The target was a transcriptional regulator, possibly a single domain of it.

Target sequence: MEKEEGFILSNKFRKAVFLEVAAGGKYVNEIAKKHHLFPKMVENAVADLKENGIIKDDGGLELTDTGKKIFTKLKGSDII

Starting antibody Fv (heavy chain H:, light chain L:, each numbered sequentially): VH: QVQLQESGPGLVAPSQSLSITCTVSGFSLTSYAVNWVRQPPGKGLEWLGMIEEDGDTYYNSALKSRLSISKDNSKSQVFLKMNSLHTDDTARYYCARKKDAGLDYWGQGTTVTVSS VL: DIVLTQSPASLSASVGETVTITCRASGNTYVLLAWYQQKQGKSPQLLVYYASKLADGVPSRFSGSGSGTQYSLKINSLQPDDFGSYYCQHNNYESSTFGGGTKLEIK

Predicted starting complex, target first:
Amino acid sequence: MEKEEGFILSNKFRKAVFLEVAAGGKYVNEIAKKHHLFPKMVENAVADLKENGIIKDDGGLELTDTGKKIFTKLKGSDII
Amino acid sequence: QVQLQESGPGLVAPSQSLSITCTVSGFSLTSYAVNWVRQPPGKGLEWLGMIEEDGDTYYNSALKSRLSISKDNSKSQVFLKMNSLHTDDTARYYCARKKDAGLDYWGQGTTVTVSS
Amino acid sequence: DIVLTQSPASLSASVGETVTITCRASGNTYVLLAWYQQKQGKSPQLLVYYASKLADGVPSRFSGSGSGTQYSLKINSLQPDDFGSYYCQHNNYESSTFGGGTKLEIK
């Protein structure tokens, strides 16, 4: 799990998408607009996080079980 | 082929400003962050800052007040400016591409000497 | 800010020996720890990233390990080409720092 934590923390777009999905954000264009990010950067971060089992798209973006564990651990460490 | 090349002034007087250009090829500046690193003669590597794909910049906290990083995506150029030079700023200056959590390609570096 | 302390600062070894260089972080790096080799007069070259992943083209006699605040680079069966300086680096989405370096010299 430390590898997945680092993967999120190594890239600002992955970090932003991860935190927004954890807060209930469902859609790329809404995340991009809220954070003033290019939609393509958000799309790439979503693809990266999905490929690594951190988020899934099931009628909208949400954390996997692994993603939820990561969020709890990073929040408990005050890193996010 | 991925390449980065630094071009700088060589010799600069104290209190003046330093400008270095990093010209990249083989990748787009909208797809990779670029970092600046320097190395004083006989000493270790010091991170200066980076510019992200979207143009956001981050700096070494000890040098932040004197540094500015910018880029021109269409020219494939990244720029480093450092103000108020001291002799301690004498170093070889590198630009390097960030991929994941590593700097996978580096320029050859350019030497800047700050001397009266 | 994360501070990285490399040990040893310098070390002498013979061709064929195995050496280990360590990097200690002042806080958790979440395996965002890279290793670089720099030969005299040359640019640094990436050896390892994510603490243990070898960069492309790096011989398997190099290996990285560690987690949290403790990291190591191991070089098996030293070759003449391996002598030079080695640096660890922590980097994340907004910041980076290098260790002080380890100079590896021929005995």

All structures and binding effects here were computed rather than measured, and could be mistaken.

The first step was H:D54→E in CDR-H2, where the aspartate formed a salt bridge with the target's K12 and lay against its F13 (target residues carry no prefix). Relative to the starting design, the substitution was predicted to favor complex formation. The glutamate kept those contacts, reached L37 and F38, and hydrogen-bonded to the F38 backbone, probably thanks to its extra methylene. H:T30 also met F38, and H:E52 paired with K12. This variant became the running best.

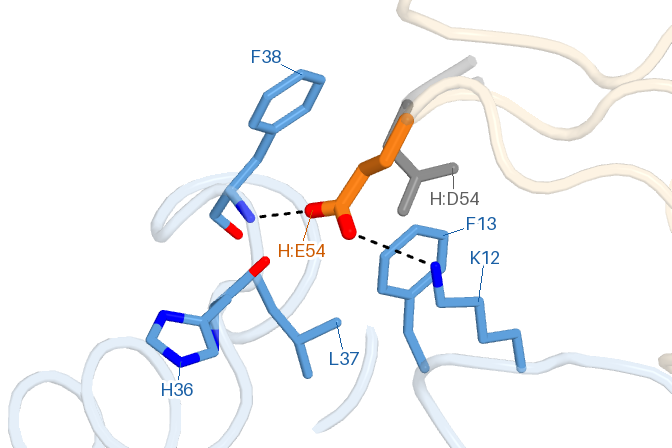
H:D54→E beside K12, F13, L37 and F38, with the old side chain gray, the new one orange and target residues blue. These views use one predicted model apiece and draw its polar contacts as dashes; only those that persist from model to model count as bonds in the text.

Step 2 made L:Y30→I in CDR-L1, where the tyrosine rested on E5, L9, L74 and I79. Judged against the running best, the variant's modelled hold on the target was looser. Isoleucine retained only E5 and I79, and the salt bridge from H:E54 to K12 also disappeared. A short, branched side chain apparently could not span this largely hydrophobic patch, and the tyrosine stayed.

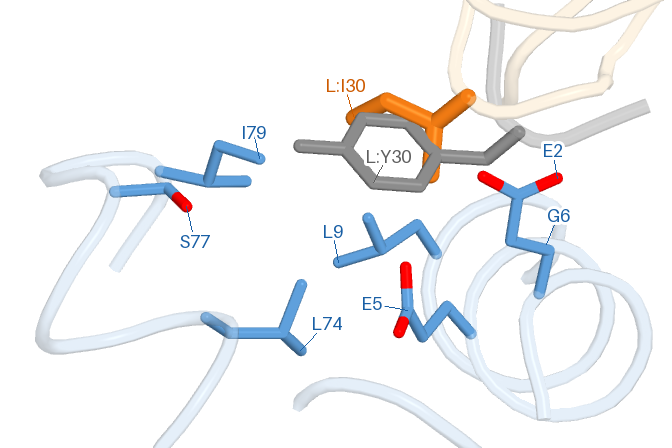
L:Y30→I near E5, L9, L74 and I79.

Step 3 introduced H:A101→N in CDR-H3, at an alanine that only grazed S10. The predicted result was weaker binding, so alanine was retained. Asparagine found no stable partner, while the salt bridge from H:D100 to R14 and the backbone hydrogen bond from L:Y93 to L9 were lost. The larger polar group may have disturbed its neighbors.

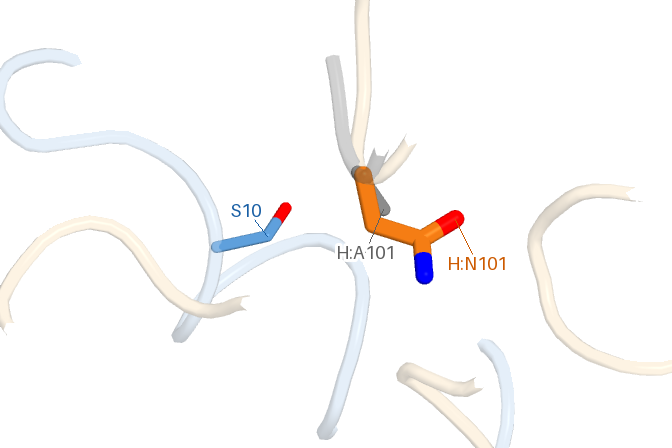
H:A101→N next to S10.

Step 4 tried H:E52→W in CDR-H2, replacing a glutamate that lay along K12 and paired with its charge. The variant was computed to associate more readily than the running best, and took its place. Tryptophan covered N11, K12 and F13, although hydrogen bonds from H:E54 and H:K98 to the target's backbone were lost. With H:E54 and H:D56 already pairing with K12, a broad ring was plausibly worth more than another acid.

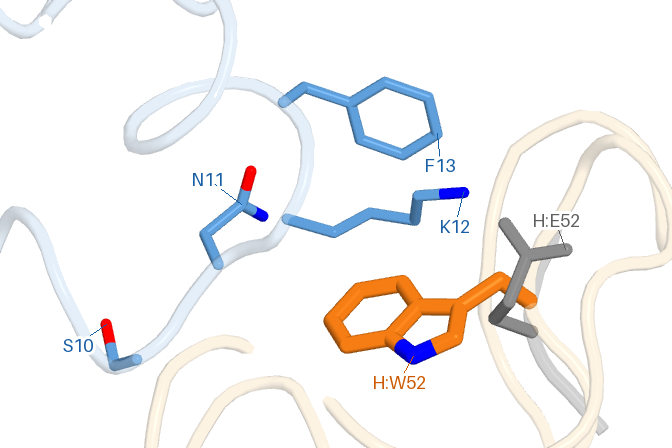
H:E52→W by N11, K12 and F13.

Step 5 combined H:E53→D, L:Y50→G and L:Y93→A. H:E53 had touched F13, F38 and M41, while L:Y50 in CDR-L2 had leaned on F7 and hydrogen-bonded to S10 and R14. L:Y93 in CDR-L3 had lain against K12 and K15, its backbone bonded to that of L9. Relative to the running best, the trio was predicted to disfavor complex formation strongly, and was dropped. H:D53 kept only F13, L:G50 had no lasting contact, and L:A93 kept the backbone bond but exchanged K15 for N11. Lost packing was the likely cost, though no single substitution could be blamed.

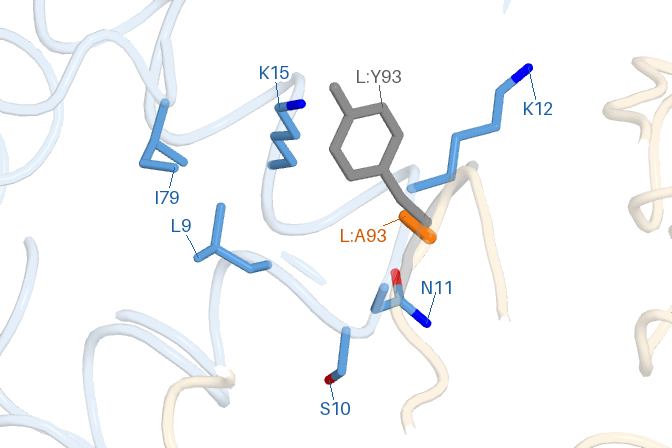
L:Y93→A among L9, N11, K12 and K15.

Step 6 made H:K98→R in CDR-H3, where the lysine now just brushed S10. The variant's predicted grip was about as firm as that of the running best, which stood. Arginine hydrogen-bonded to the S10 backbone, but H:D100 lost R14 and H:E53 lost F38, so gains and losses may have cancelled.

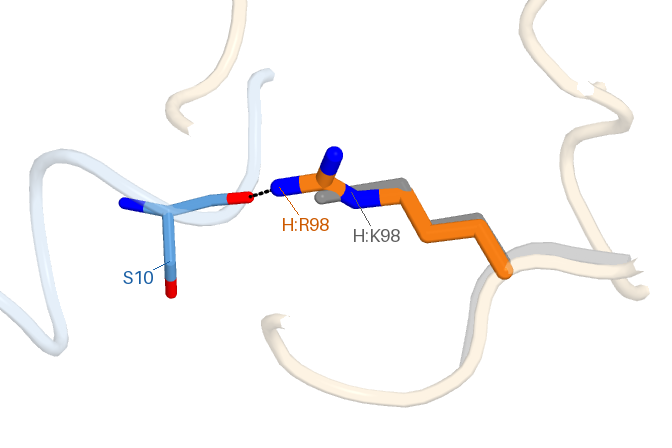
H:K98→R next to S10.

Step 7 introduced L:Y93→L alone, replacing the tyrosine that contacted K12, K15 and the L9 backbone. Modelled binding became much looser, and the substitution was discarded. Leucine touched S10, N11, K12 and K15, but the backbone bond to L9 was gone and H:W52 slipped off N11 and F13. Since leucine has the same backbone groups as tyrosine, this suggested that its shape shifted how the loop sat.

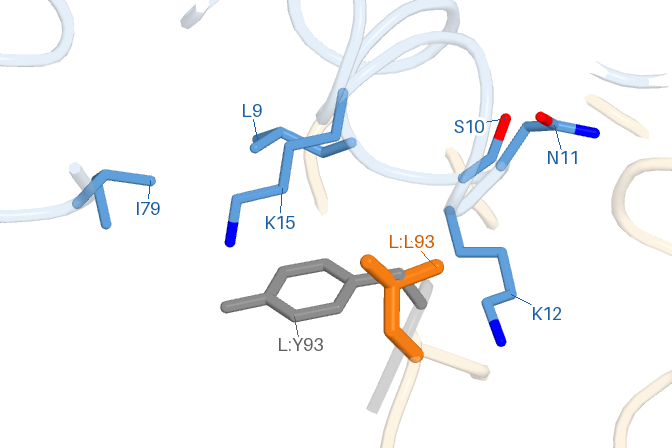
L:Y93→L near L9, S10, N11, K12 and K15.

Step 8 joined H:T30→P in CDR-H1 with H:E54→D and L:Y93→W. The threonine had touched F38, the glutamate K12, F13, L37 and F38, and the tyrosine K12, K15 and the L9 backbone. This variant was predicted to associate more readily, and became the running best with all three substitutions. L:W93 preserved the tyrosine's contacts and added packing against L9 and I79. H:D54, the original residue again, paired with K12 and touched F13, L37 and M41. H:P30 made no persistent contact, H:E53 lost F38 and M41, and L:Y50 lost R14. The wider ring at L:93 was an appealing explanation, but its contribution was not isolated.

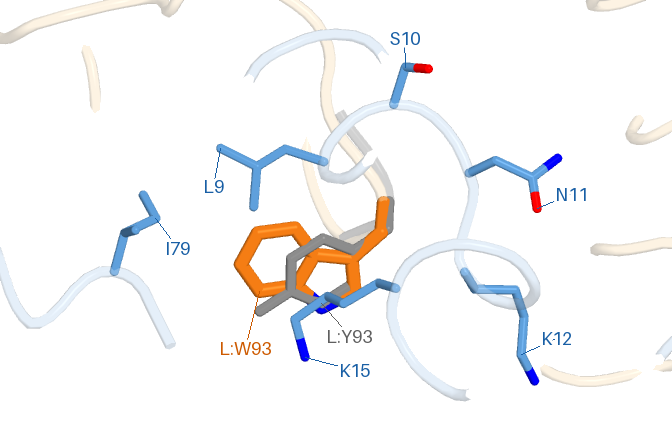
L:Y93→W among L9, K12, K15 and I79.

Step 9 made H:W52→F, at the tryptophan covering N11, K12 and F13. Relative to the running best, this was computed to disfavor complex formation heavily, so tryptophan remained. Phenylalanine reached only K12. Being aromatic was apparently not enough, and the site seemed to need the breadth of the indole.

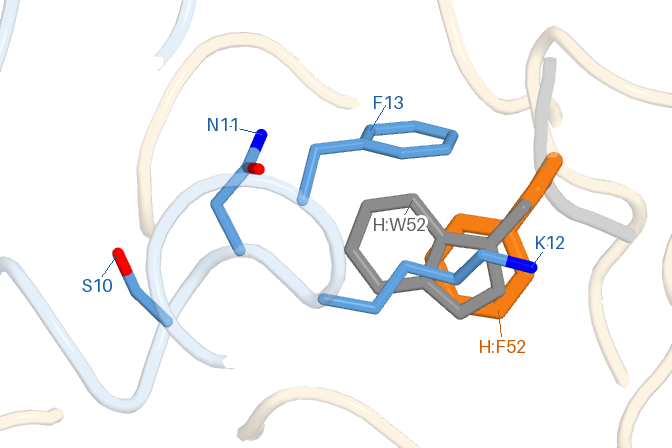
H:W52→F by N11, K12 and F13.

Step 10 tried L:L32→E in CDR-L1, where leucine sat against G6, L9 and S10 on a target helix. The variant's predicted hold was far looser than that of the running best, and leucine was kept. Glutamate hydrogen-bonded to S10 and the F7 backbone but left L9, while L:Y50 lost F7 and S10 and H:D100 lost R14. The new bonds probably could not repay the cost of stripping water from a charge and displacing a neighbor.

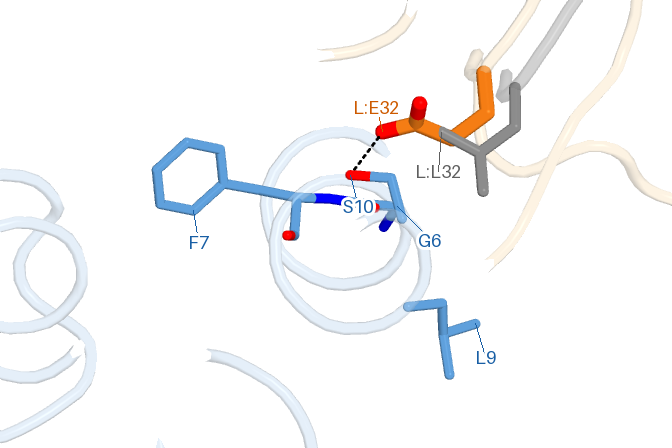
L:L32→E against G6, F7, L9 and S10.

Step 11 introduced H:D56→E in CDR-H2, at an aspartate salt-bridged to K12. Computed binding held roughly steady, leaving the running best unchanged. Glutamate made the same bridge, suggesting that the flexible lysine could accommodate either length of acid.

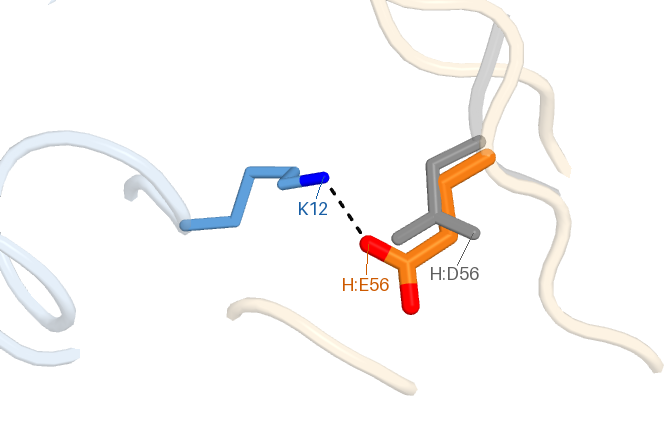
H:D56→E next to K12.

Step 12 combined H:W52→Y, H:E53→Q and L:W93→Y. H:W52 had covered N11, K12 and F13, H:E53 had touched F13, and L:W93 had contacted L9, K12, K15 and I79. The variant was expected to associate less readily than the running best and was set aside. H:Y52 hydrogen-bonded to the K12 backbone but lost N11, H:Q53 moved to M41, and L:Y93 traded I79 for N11. Smaller rings may have covered the surface less well, though the three effects could not be separated.

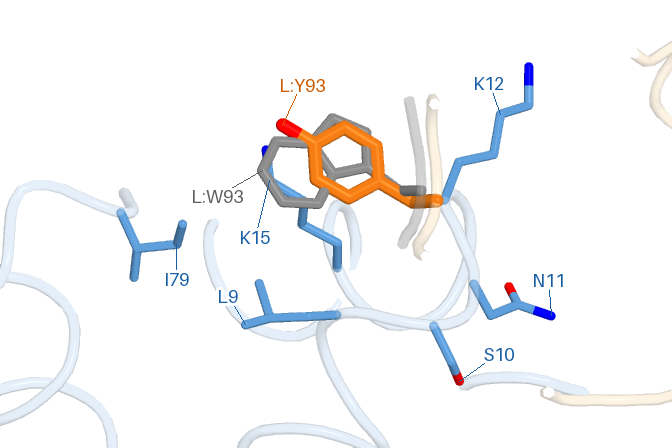
L:W93→Y near L9, N11, K12, K15 and I79.

Step 13 made H:D56→N, H:D100→G and L:L32→T. The aspartates had formed salt bridges with K12 and R14 respectively, and the leucine had rested on G6, L9 and S10. Together the substitutions were predicted to disfavor complex formation, and none was carried forward. H:N56 offered K12 a neutral hydrogen bond, H:G100 scarcely reached S10 and R14, and L:T32 kept the leucine's partners. L:Y30 gained hydrogen bonds, while framework residue L:G68 lost its backbone bond to E2. Removing the acids was a plausible but unproven cause.

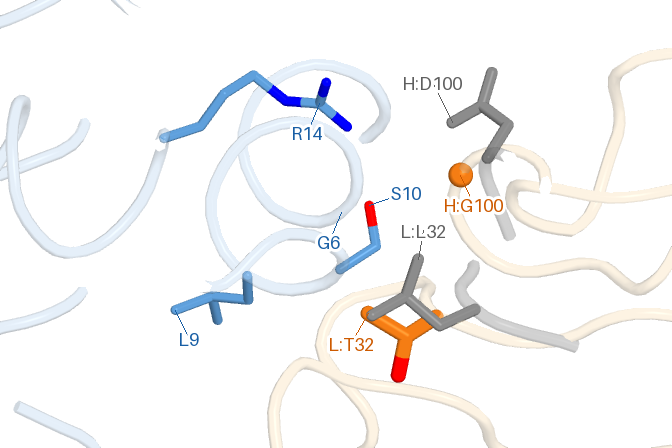
L:L32→T and H:D100→G with G6, L9, S10 and R14.

Step 14 tried L:Y30→R, at the tyrosine lying on E5, L9, L74 and I79. Judged against the running best, the modelled hold was about the same, so tyrosine stayed. Arginine gave up L9 and I79 but still lay against E5 and L74, adding a salt bridge to E5 and a hydrogen bond to S77. Its long reach and polar bonds seemed to offset the lost packing.

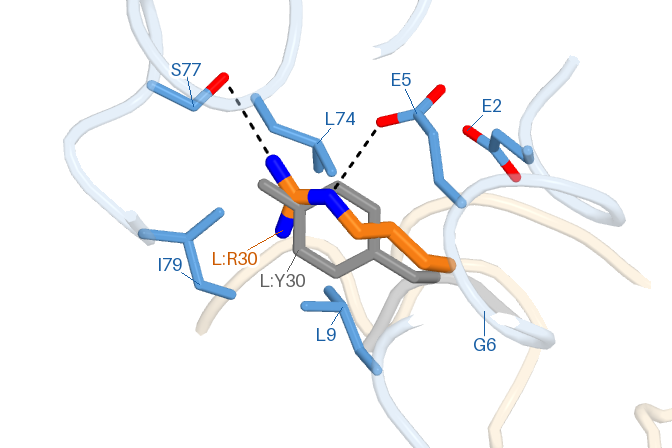
L:Y30→R near E5, L9, L74, S77 and I79.

Step 15 introduced L:Y30→I into the current running best, whose tyrosine still contacted E5, L9, L74 and I79. Predicted binding loosened, and the substitution was not kept. As in step 2, isoleucine touched only E5 and I79, and this time L:G68 lost E2 and L:W93 lost I79. Set beside the arginine, this suggested that reach mattered more here than hydrophobicity alone.

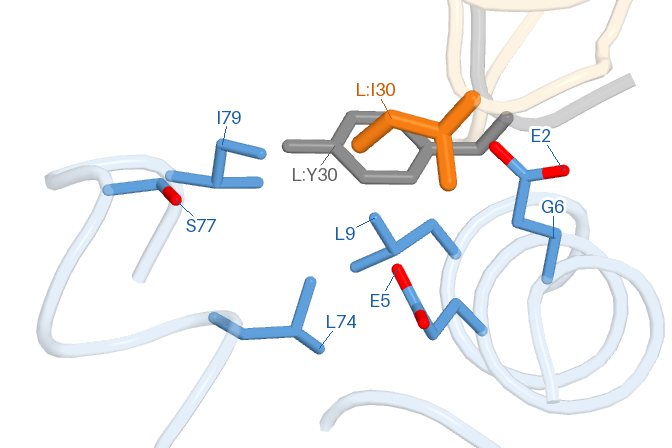
L:Y30→I by E2, E5, L9, L74 and I79.

The best design overall came from step 8 and differed from the start by H:T30→P, H:E52→W and L:Y93→W. It was predicted to bind far better than the starting antibody, with a confidently modelled interface.

Final sequence: VH: QVQLQESGPGLVAPSQSLSITCTVSGFSLPSYAVNWVRQPPGKGLEWLGMIWEDGDTYYNSALKSRLSISKDNSKSQVFLKMNSLHTDDTARYYCARKKDAGLDYWGQGTTVTVSS VL: DIVLTQSPASLSASVGETVTITCRASGNTYVLLAWYQQKQGKSPQLLVYYASKLADGVPSRFSGSGSGTQYSLKINSLQPDDFGSYYCQHNNWESSTFGGGTKLEIK

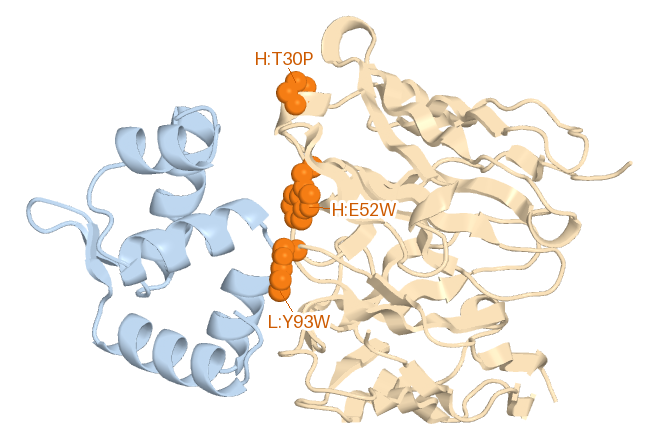
The whole final complex, with the target pale blue, the binder pale orange and side chains that differ from the start as orange spheres.

For this target, the predictions favored broad rings and acids around the stretch from L9 to K15. The clearest preference was for tryptophan at H:52, covering N11, K12 and F13. At L:93 they favored a large aromatic residue with its backbone bonded to L9, though tryptophan prevailed only alongside other substitutions. The best designs faced K12 with acids at H:54 and H:56, where either length could form the bridge, and faced R14 with H:D100.

Along the target's N-terminal helix, the predictions favored an uncharged residue such as leucine at L:32 and a far-reaching tyrosine or arginine at L:30, with L:Y50 retained against F7 and S10. They argued against phenylalanine at H:52, leucine at L:93, isoleucine at L:30, glutamate at L:32 and asparagine at H:101, and against new hydrogen bonds bought at the expense of existing packing and salt bridges.